# Fitting a two-helix minibinder to a DNA methyltransferase

The target, a DNA methyltransferase from Propionibacteriales, possibly just one domain of it: MERTLELSANDLRAERPGSATEDVHFPEALARFVIEAHTAPGAVVLDPFAGYGTTLVVSEQLGRQPVGVELLADRVALIRQRVRPETRVIQGDARQLDDFGVGAVDLCLTSPPYMSAIEHPQNPLTAYSSLDGHYPTYLEELVKVFLAVDRCLRPGGVLVINAANIWTGGVVTPLAWDLTHGLQQHLTFCGETYLRWDRPPEFTSGDYCLTFRSTTS

The starting design, a 65-residue minibinder: SAREEFLEAFSEAQEFLQEAYEELAERIEDGDGEDDEEDEEELEEIEELMEFVNREMFAMWLSMN

Here is the predicted structure of the unmutated complex.
């Protein structure tokens, strides 16, 4: 597994589709690296937090079969403009992944929406909030989504999560680290790839691709 | 708690490295280019230290839990 992936921060803005008002969560270079490392052409690639569709677009470019889930209707519309008409783009809540008939997948590649009221006032996961908008609750709900992803993975299937720790007001919320601890109790943690940006992101401290393998085989 | 102390130490290290990075990056962007090679080498060293801290503290975090 590659220990470090070097990325360009300008790509996040440059890769905005159409009328998008926010940067993409990760660049196409990251998606290409992950998809090629873990799948062959024809493989099924899931993104349950599809955003503007970077995972889906790159999967199609590489001859893979993407499936995306996205909560926000305007983002679903943008994704559909970017992918083939037959590509499955499901408008829905990732917490209900079991209900969408996703089928068996070979790889999940995603970046979860971050819980930060300051940097992301329209954070999609706040629409998932269970009562408090509280970090432990956010983390618990996020782990449940990835356990649902594990149920979709074929034997030996791979989950790759782009996640960072949150740096706000001089305080670190260790999201990537806590997420890894929660998931490794159910999946095999295969290690992290450190993301070395050519300019450190303003609101994160540590940025990774976290690789897990399904233990059901 | 051990968790709170660990995160406080990480926050302090991150703040120090981030400030050093930003000061140097501004000097490179505002400079006339004459010292850019030396400044870019120093910036790369800061980036490598950022990576080292982030990887080592992640490993320690997992061993605590």
């Amino acid at each position: 597994m590659e220990r470090t992936l070097e990325l360009s921060a300008n790509d996040l803005r440059a890769e905005r589709p159409g009328s998008a008002t926010e940067d993409v969560h990760f660049p196409e270079a990251l998606a290409r690296f992950v998809i090629e490392a873990h799948t062959a052409p024809g493989a099924v690639v899931l993104d349950p937090f599809a955003g503007y569709g970077t995972t889906l677009v790159v999967s199609e470019q590489l001859g893979r079969q993407p499936v995306g889930v996205e909560l926000l209707a305007d983002r679903v519309a943008l994704i559909r403009q970017r992918v083939r008409p037959e590509t499955r783009v499901i408008q829905g809540d990732a917490r209900q992944l079991d209900d969408f008939g996703v089928g068996a997948v070979d790889l999940c590649l995603t970046s979860p929406p971050y819980m930060s009221a300051i940097e992301h006032p329209q954070n999609p996961l706040t629409a998932y909030s269970s009562l408090d908008g509280h970090y432990p609750t956010y983390l618990e709900e996020l782990v449940k989504v990835f356990l649902a992803v594990d149920r979709c993975l074929r034997p030996g299937g791979v989950l790759v999560i782009n996640a960072a720790n949150i740096w706000t007001g001089g305080v670190v919320t260790p999201l990537a680290w806590d997420l890894t601890h929660g998931l490794q109790q159910h999946l095999t943690f295969c290690g992290e790839t450190y993301l070395r940006w050519d300019r450190p992101p303003e609101f994160t401290s540590g940025d990774y691709c976290l690789t897990f393998r399904s233990t059901t085989s | 708690s051990a968790r709170e102390e660990f995160l406080e130490a990480f926050s302090e290290a991150q703040e120090f490295l981030q400030e050093a990075y930003e000061e140097l990056a501004e000097r490179i962007e505002d400079g006339d280019g004459e010292d850019d090679e030396e400044d870019e080498e120093e910036l790369e060293e800061i980036e490598e230290l950022m990576e080292f801290v982030n990887r080592e503290m992640f490993a320690m975090w997992l061993s605590m839990n």

The binder's two helices lay across a mixed surface. The target offered a helix bearing W177, D178, T180 and H181, strands bearing W167, V172, E192, Y194, R196 and S205, and its own N-terminal stretch. Below, residues numbered above 65 are the target's, and lower numbers are the binder's unless labelled otherwise.

All structures here were modeled, so every effect on binding is a prediction rather than a measurement. A script chose the swaps and applied each set to the working design, the best one so far.

## Around the target's helix

The first candidate combined L7V and M57F, and predicted binding was unchanged. The smaller V7 touched V172 in place of P174, while F57 leaned on W177 as the methionine had. One hydrophobic contact seemed to substitute for another, and the starting design stayed in place.

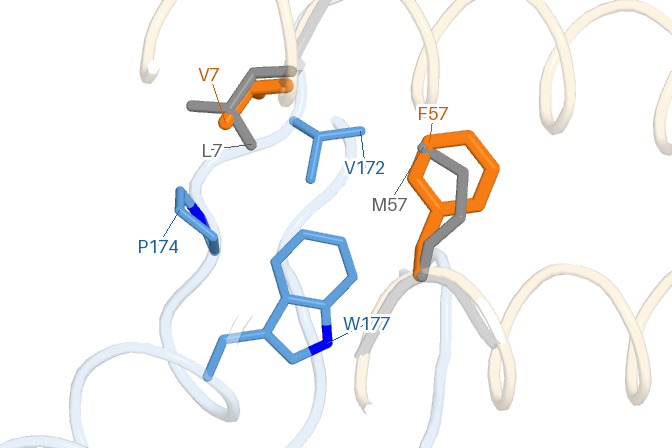
L7V and M57F near V172, P174 and W177, with old side chains in gray, new ones in orange and target residues in blue. Here and below, any dashes link polar atoms that lie close in one sampled model; the description keeps to bonds found in a majority of the models.

R55L with L62V sharply reduced predicted binding. R55 had formed a salt bridge with E192 and a hydrogen bond to the backbone of the target's R3. Leucine rested against E192 and Y194 but could make neither bond. Meanwhile, the shorter V62 lost the hold L62 had on T180, H181 and F189. Either loss could have mattered.

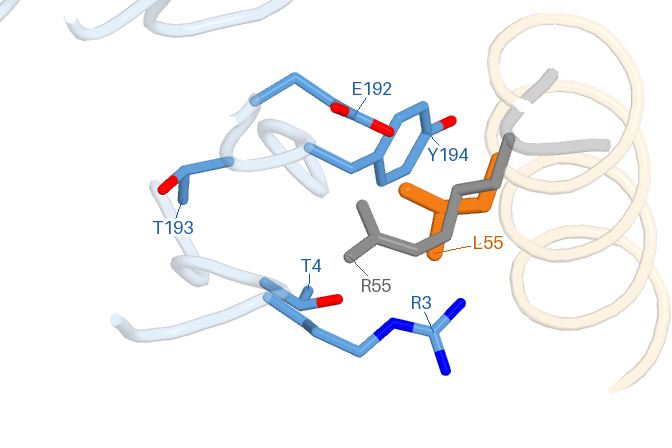
R55L beside the target's R3, E192 and Y194.

Predicted binding also fell steeply with L7N and L62E. The binder could no longer be placed reliably, so there were no new contacts to read. Both swaps replaced an interface leucine with a polar residue, plausibly a poor match for P174 and F189.

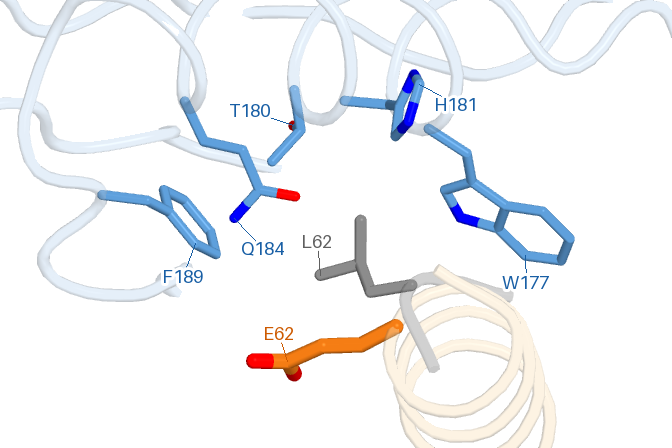
L62E, overlaid on the earlier design's pose, near T180, H181 and F189.

## The acidic residues E192 and D178

R55H together with W61Y improved predicted binding. H55 kept the bond to the backbone of the target's R3, hydrogen-bonded to E192 and touched Y194, without holding a full positive charge beside that target arginine. Y61 retained the tryptophan's contacts with P174 and W177, and its hydroxyl allowed a hydrogen bond to D178. Either swap might have helped, and both entered the working design.

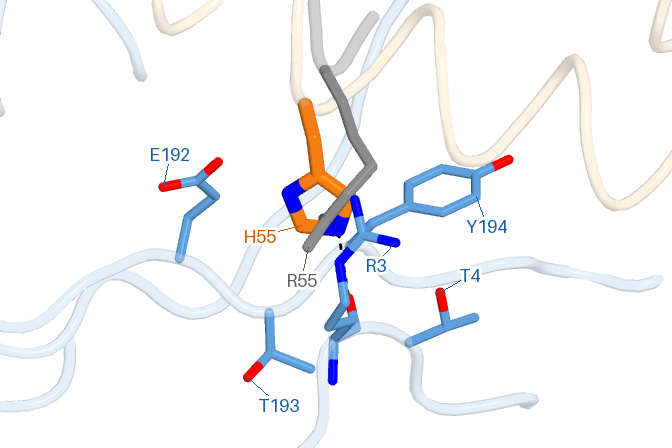
R55H among the target's R3, E192 and Y194.

## Along Y194 and R196

With E22R and M50V, predicted binding was reduced. E22 had only grazed the loop from D198 to P200, and R22 found no lasting partner. M50 had lain against Y194 and R196, but valine reached only Y194. Shorter reach may have contributed, as may an added positive charge near R199.

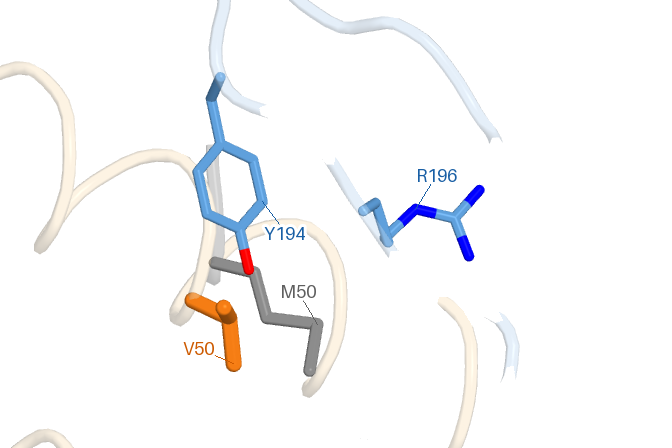
M50V beside Y194 and R196.

The pairing of Q14Y and M50F likewise reduced predicted binding. Where Q14 had brushed S205 and G206, tyrosine settled against W167 and S205 and hydrogen-bonded to the backbone of T204 and S205. F50, however, scarcely reached Y194 and left R196. The rigid ring may have fitted less well than flexible methionine, outweighing the new contacts.

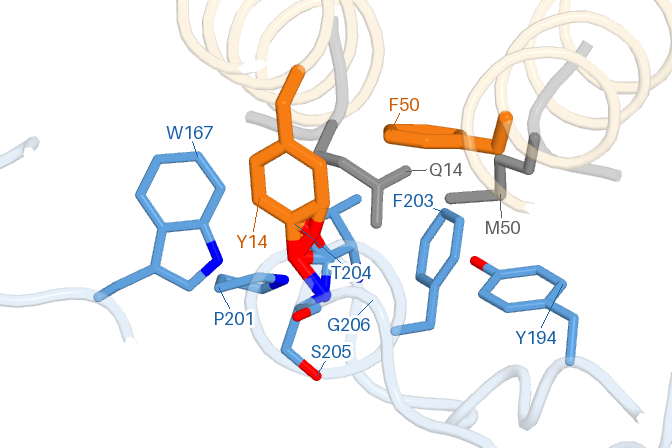
Q14Y and M50F with W167, Y194, T204 and S205.

The trio S11I, N54L and L62F brought a large drop in predicted binding. I11 touched V172 where serine had touched W167. L54 stayed on Y194 and kept its backbone bond to Y208, and F62 added Q184 and F189 to the leucine's contacts. These contacts did not explain the drop, though replacing asparagine removed an amide that could bond to the target's backbone.

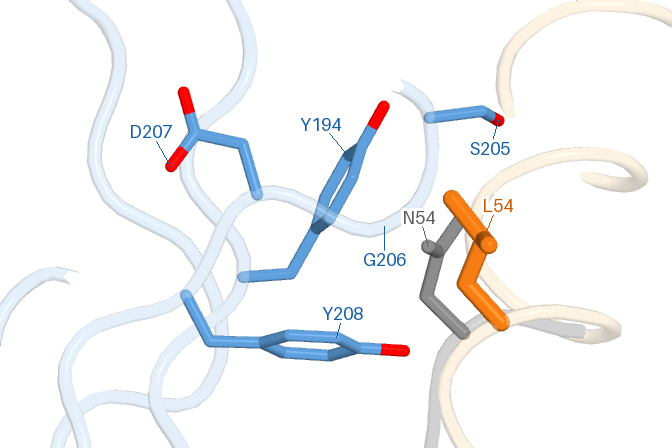
N54L near Y194, G206 and Y208.

F10M, E47D and E51T together left predicted binding greatly reduced. M10 lost the phenylalanine's contacts with W177, S205 and G206, and nearby F6 also came off W177. D47 gained a salt bridge to R196. T51 reached Y194 and R196, but gave up the glutamate's salt bridge to the target's R3 and hydrogen bond to the target's T4. Loosening the first helix from W177 was a plausible cause.

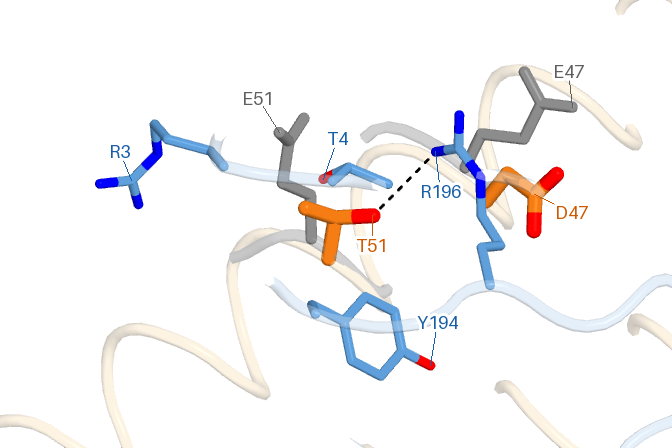
E51T and E47D near the target's R3, T4, Y194 and R196.

## The surface around W177

A candidate carrying Y21R, E51D and Y61R showed much weaker predicted binding, and no dependable pose emerged. Y21 had been marginal, but E51 had reached the target's R3 and T4, and Y61 had covered P174 and W177 while bonding to D178. A shorter acid and the loss of an aromatic ring could each have hurt.

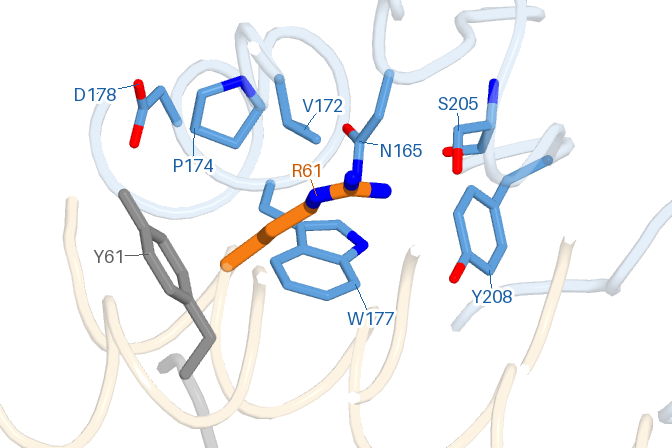
Y61R, overlaid on the earlier design's pose, near P174, W177 and D178.

S11G, M50R and Y61W made no appreciable difference to predicted binding. Glycine weakened the contact with W167, and R50 lay against P200 instead of Y194 and R196. W61 still covered P174 and W177 without bonding to D178, suggesting that the ring mattered more than that bond. None of the three was kept.

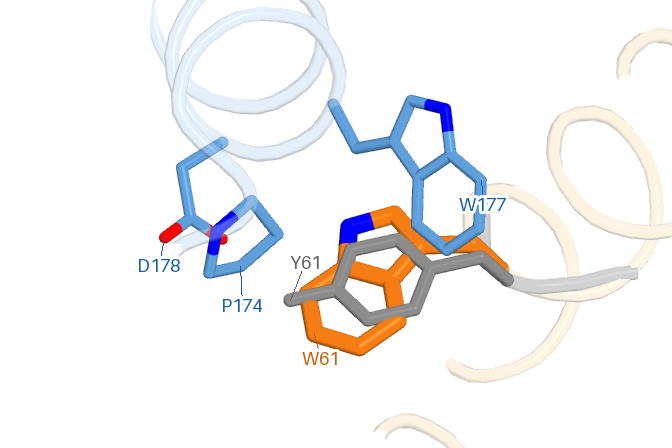
Y61W beside P174, W177 and D178.

Predicted binding improved with F10Y, E48D and M50R. Y10 preserved the aromatic contact with W177, touched V172, and added hydrogen bonds to the S205 side chain and the backbone of S205 and G206. Its neighbor S11 picked up hydrogen bonds to W167 and the G170 backbone. D48 formed a salt bridge with R196, where E48 had lacked a steady partner, and R50 again moved to P200.

Tyrosine seemed well suited to a spot where a hydrophobic surface met exposed backbone, although it was not tested alone. All three swaps were carried into the working design.

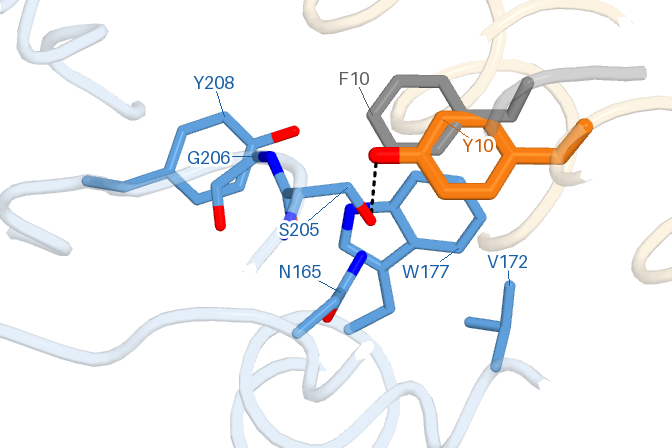
F10Y among V172, W177, S205 and G206.

Restoring the original residues with H55R and Y61W left predicted binding unchanged. R55 regained its salt bridge to E192, and W61 covered P174 and W177 but lost the bond to D178. The earlier advantage of histidine and tyrosine therefore seemed to depend on the surrounding sequence. The working design kept H55 and Y61.

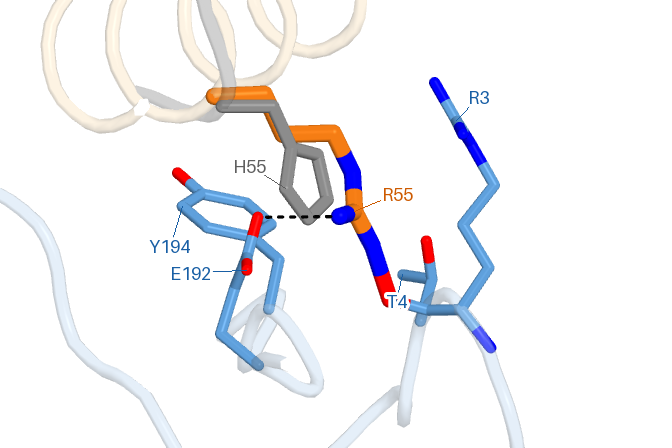
H55R beside the target's R3, E192 and Y194.

## The charged rim at R196

Predicted binding held steady after D48A and E51Q. Both positions lost their salt bridges to R196, while Q51 kept the glutamate's hydrogen bond to the target's T4 and its contact with Y194. These bridges appeared dispensable, perhaps because water competed for the charges. That also made Y10 the likelier source of the preceding gain.

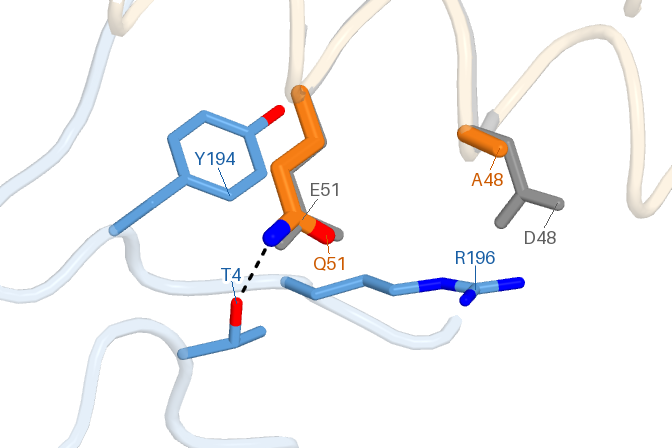
E51Q and D48A near the target's T4, Y194 and R196.

E15D plus E47R was similarly neutral for predicted binding. D15 touched W167 as E15 had. Position 47, previously at the edge of the interface, gained a salt bridge to the target's E6 and hydrogen bonds with R196 and the W197 backbone. It also brought a positive charge close to R196, which may have offset those gains. Neither this candidate nor the previous one was adopted.

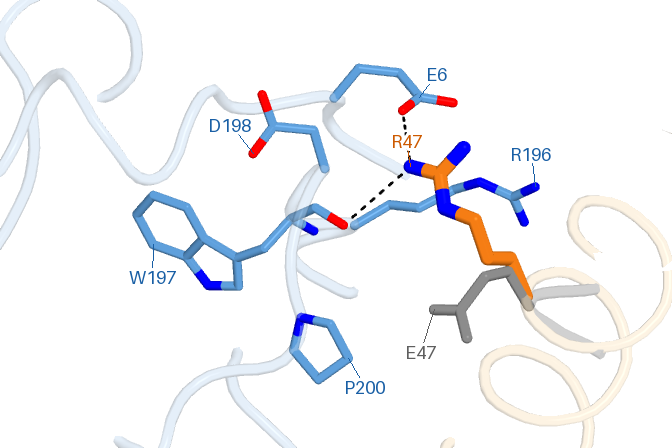
E47R near the target's E6, R196 and W197.

## The patch at T180, H181 and F189

Combining E51Y with L62I reduced predicted binding. Y51 hydrogen-bonded to the target's R3 but abandoned the target's T4, Y194 and R196. I62 kept the leucine's contacts and added W177 and a backbone bond to Q184. The losses pointed toward position 51, though Y10 also lost its bond to G206 and S11 its bond to W167.

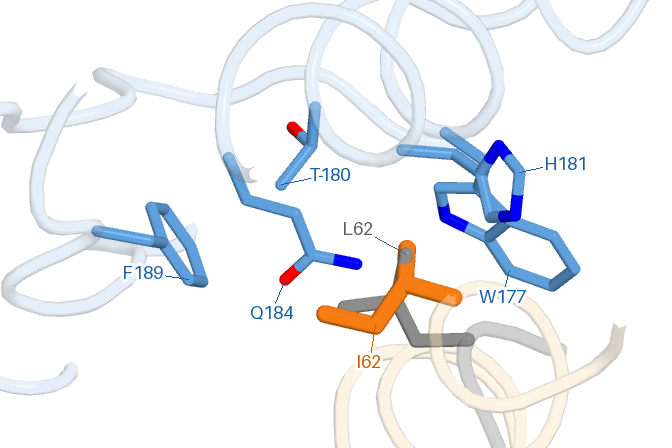
L62I among W177, T180, H181, Q184 and F189.

Y10R and L62Y cut predicted binding severely, leaving no trustworthy pose. Arginine removed the ring that had sat against V172 and W177, and tyrosine put a larger, more polar group where leucine had met T180, H181 and F189. Their separate effects could not be resolved.

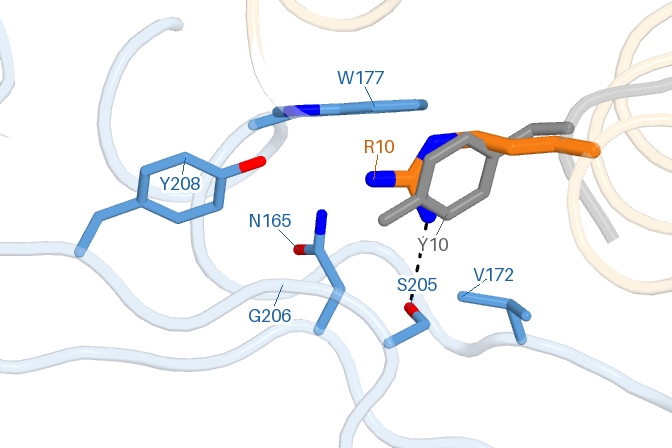
Y10R with V172, W177, S205 and G206.

## What this target wants

The best design overall carried F10Y, E48D, M50R, R55H and W61Y. Its modeled interface was confident, and its predicted binding was greatly improved over the start.

Its sequence: SAREEFLEAYSEAQEFLQEAYEELAERIEDGDGEDDEEDEEELEEIEDLREFVNHEMFAMYLSMN

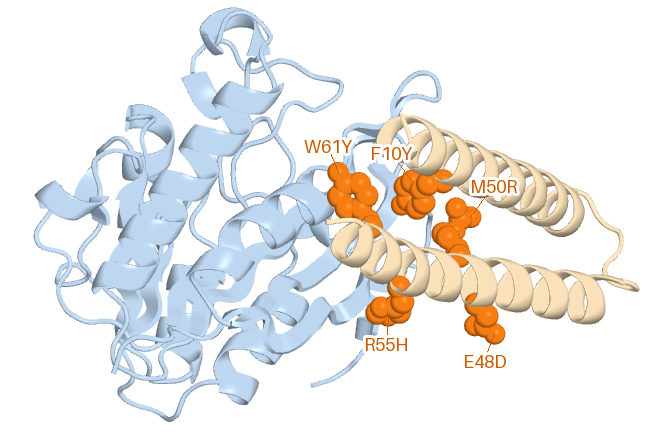
The final complex, with the target in pale blue, the binder in pale orange and side chains that differ from the start as orange spheres.

The predictions favored a hydrophobic core around W177, built from binder positions 6, 7, 10, 57, 58 and 61. Position 10 did best with tyrosine, which could also bond to S205 and G206, while position 61 accepted tyrosine or tryptophan. F58 spanned the target's helix and strands but was never varied. Leucine was the safest choice at 62: every candidate that replaced it lost ground, though always alongside other swaps.

Beside that core, the predictions favored polar side chains with suitable reach: glutamate or glutamine at 51 for the target's T4, asparagine at 54 for G206, and histidine or arginine at 55 for E192 and the target's R3 backbone. Salt bridges to R196 appeared optional. The changes to avoid, judging from these combined swaps, were removing the rings at 10 or 61, putting polar residues at 7 or 62, shortening or bulking up 51, and making 54 or 55 purely hydrophobic.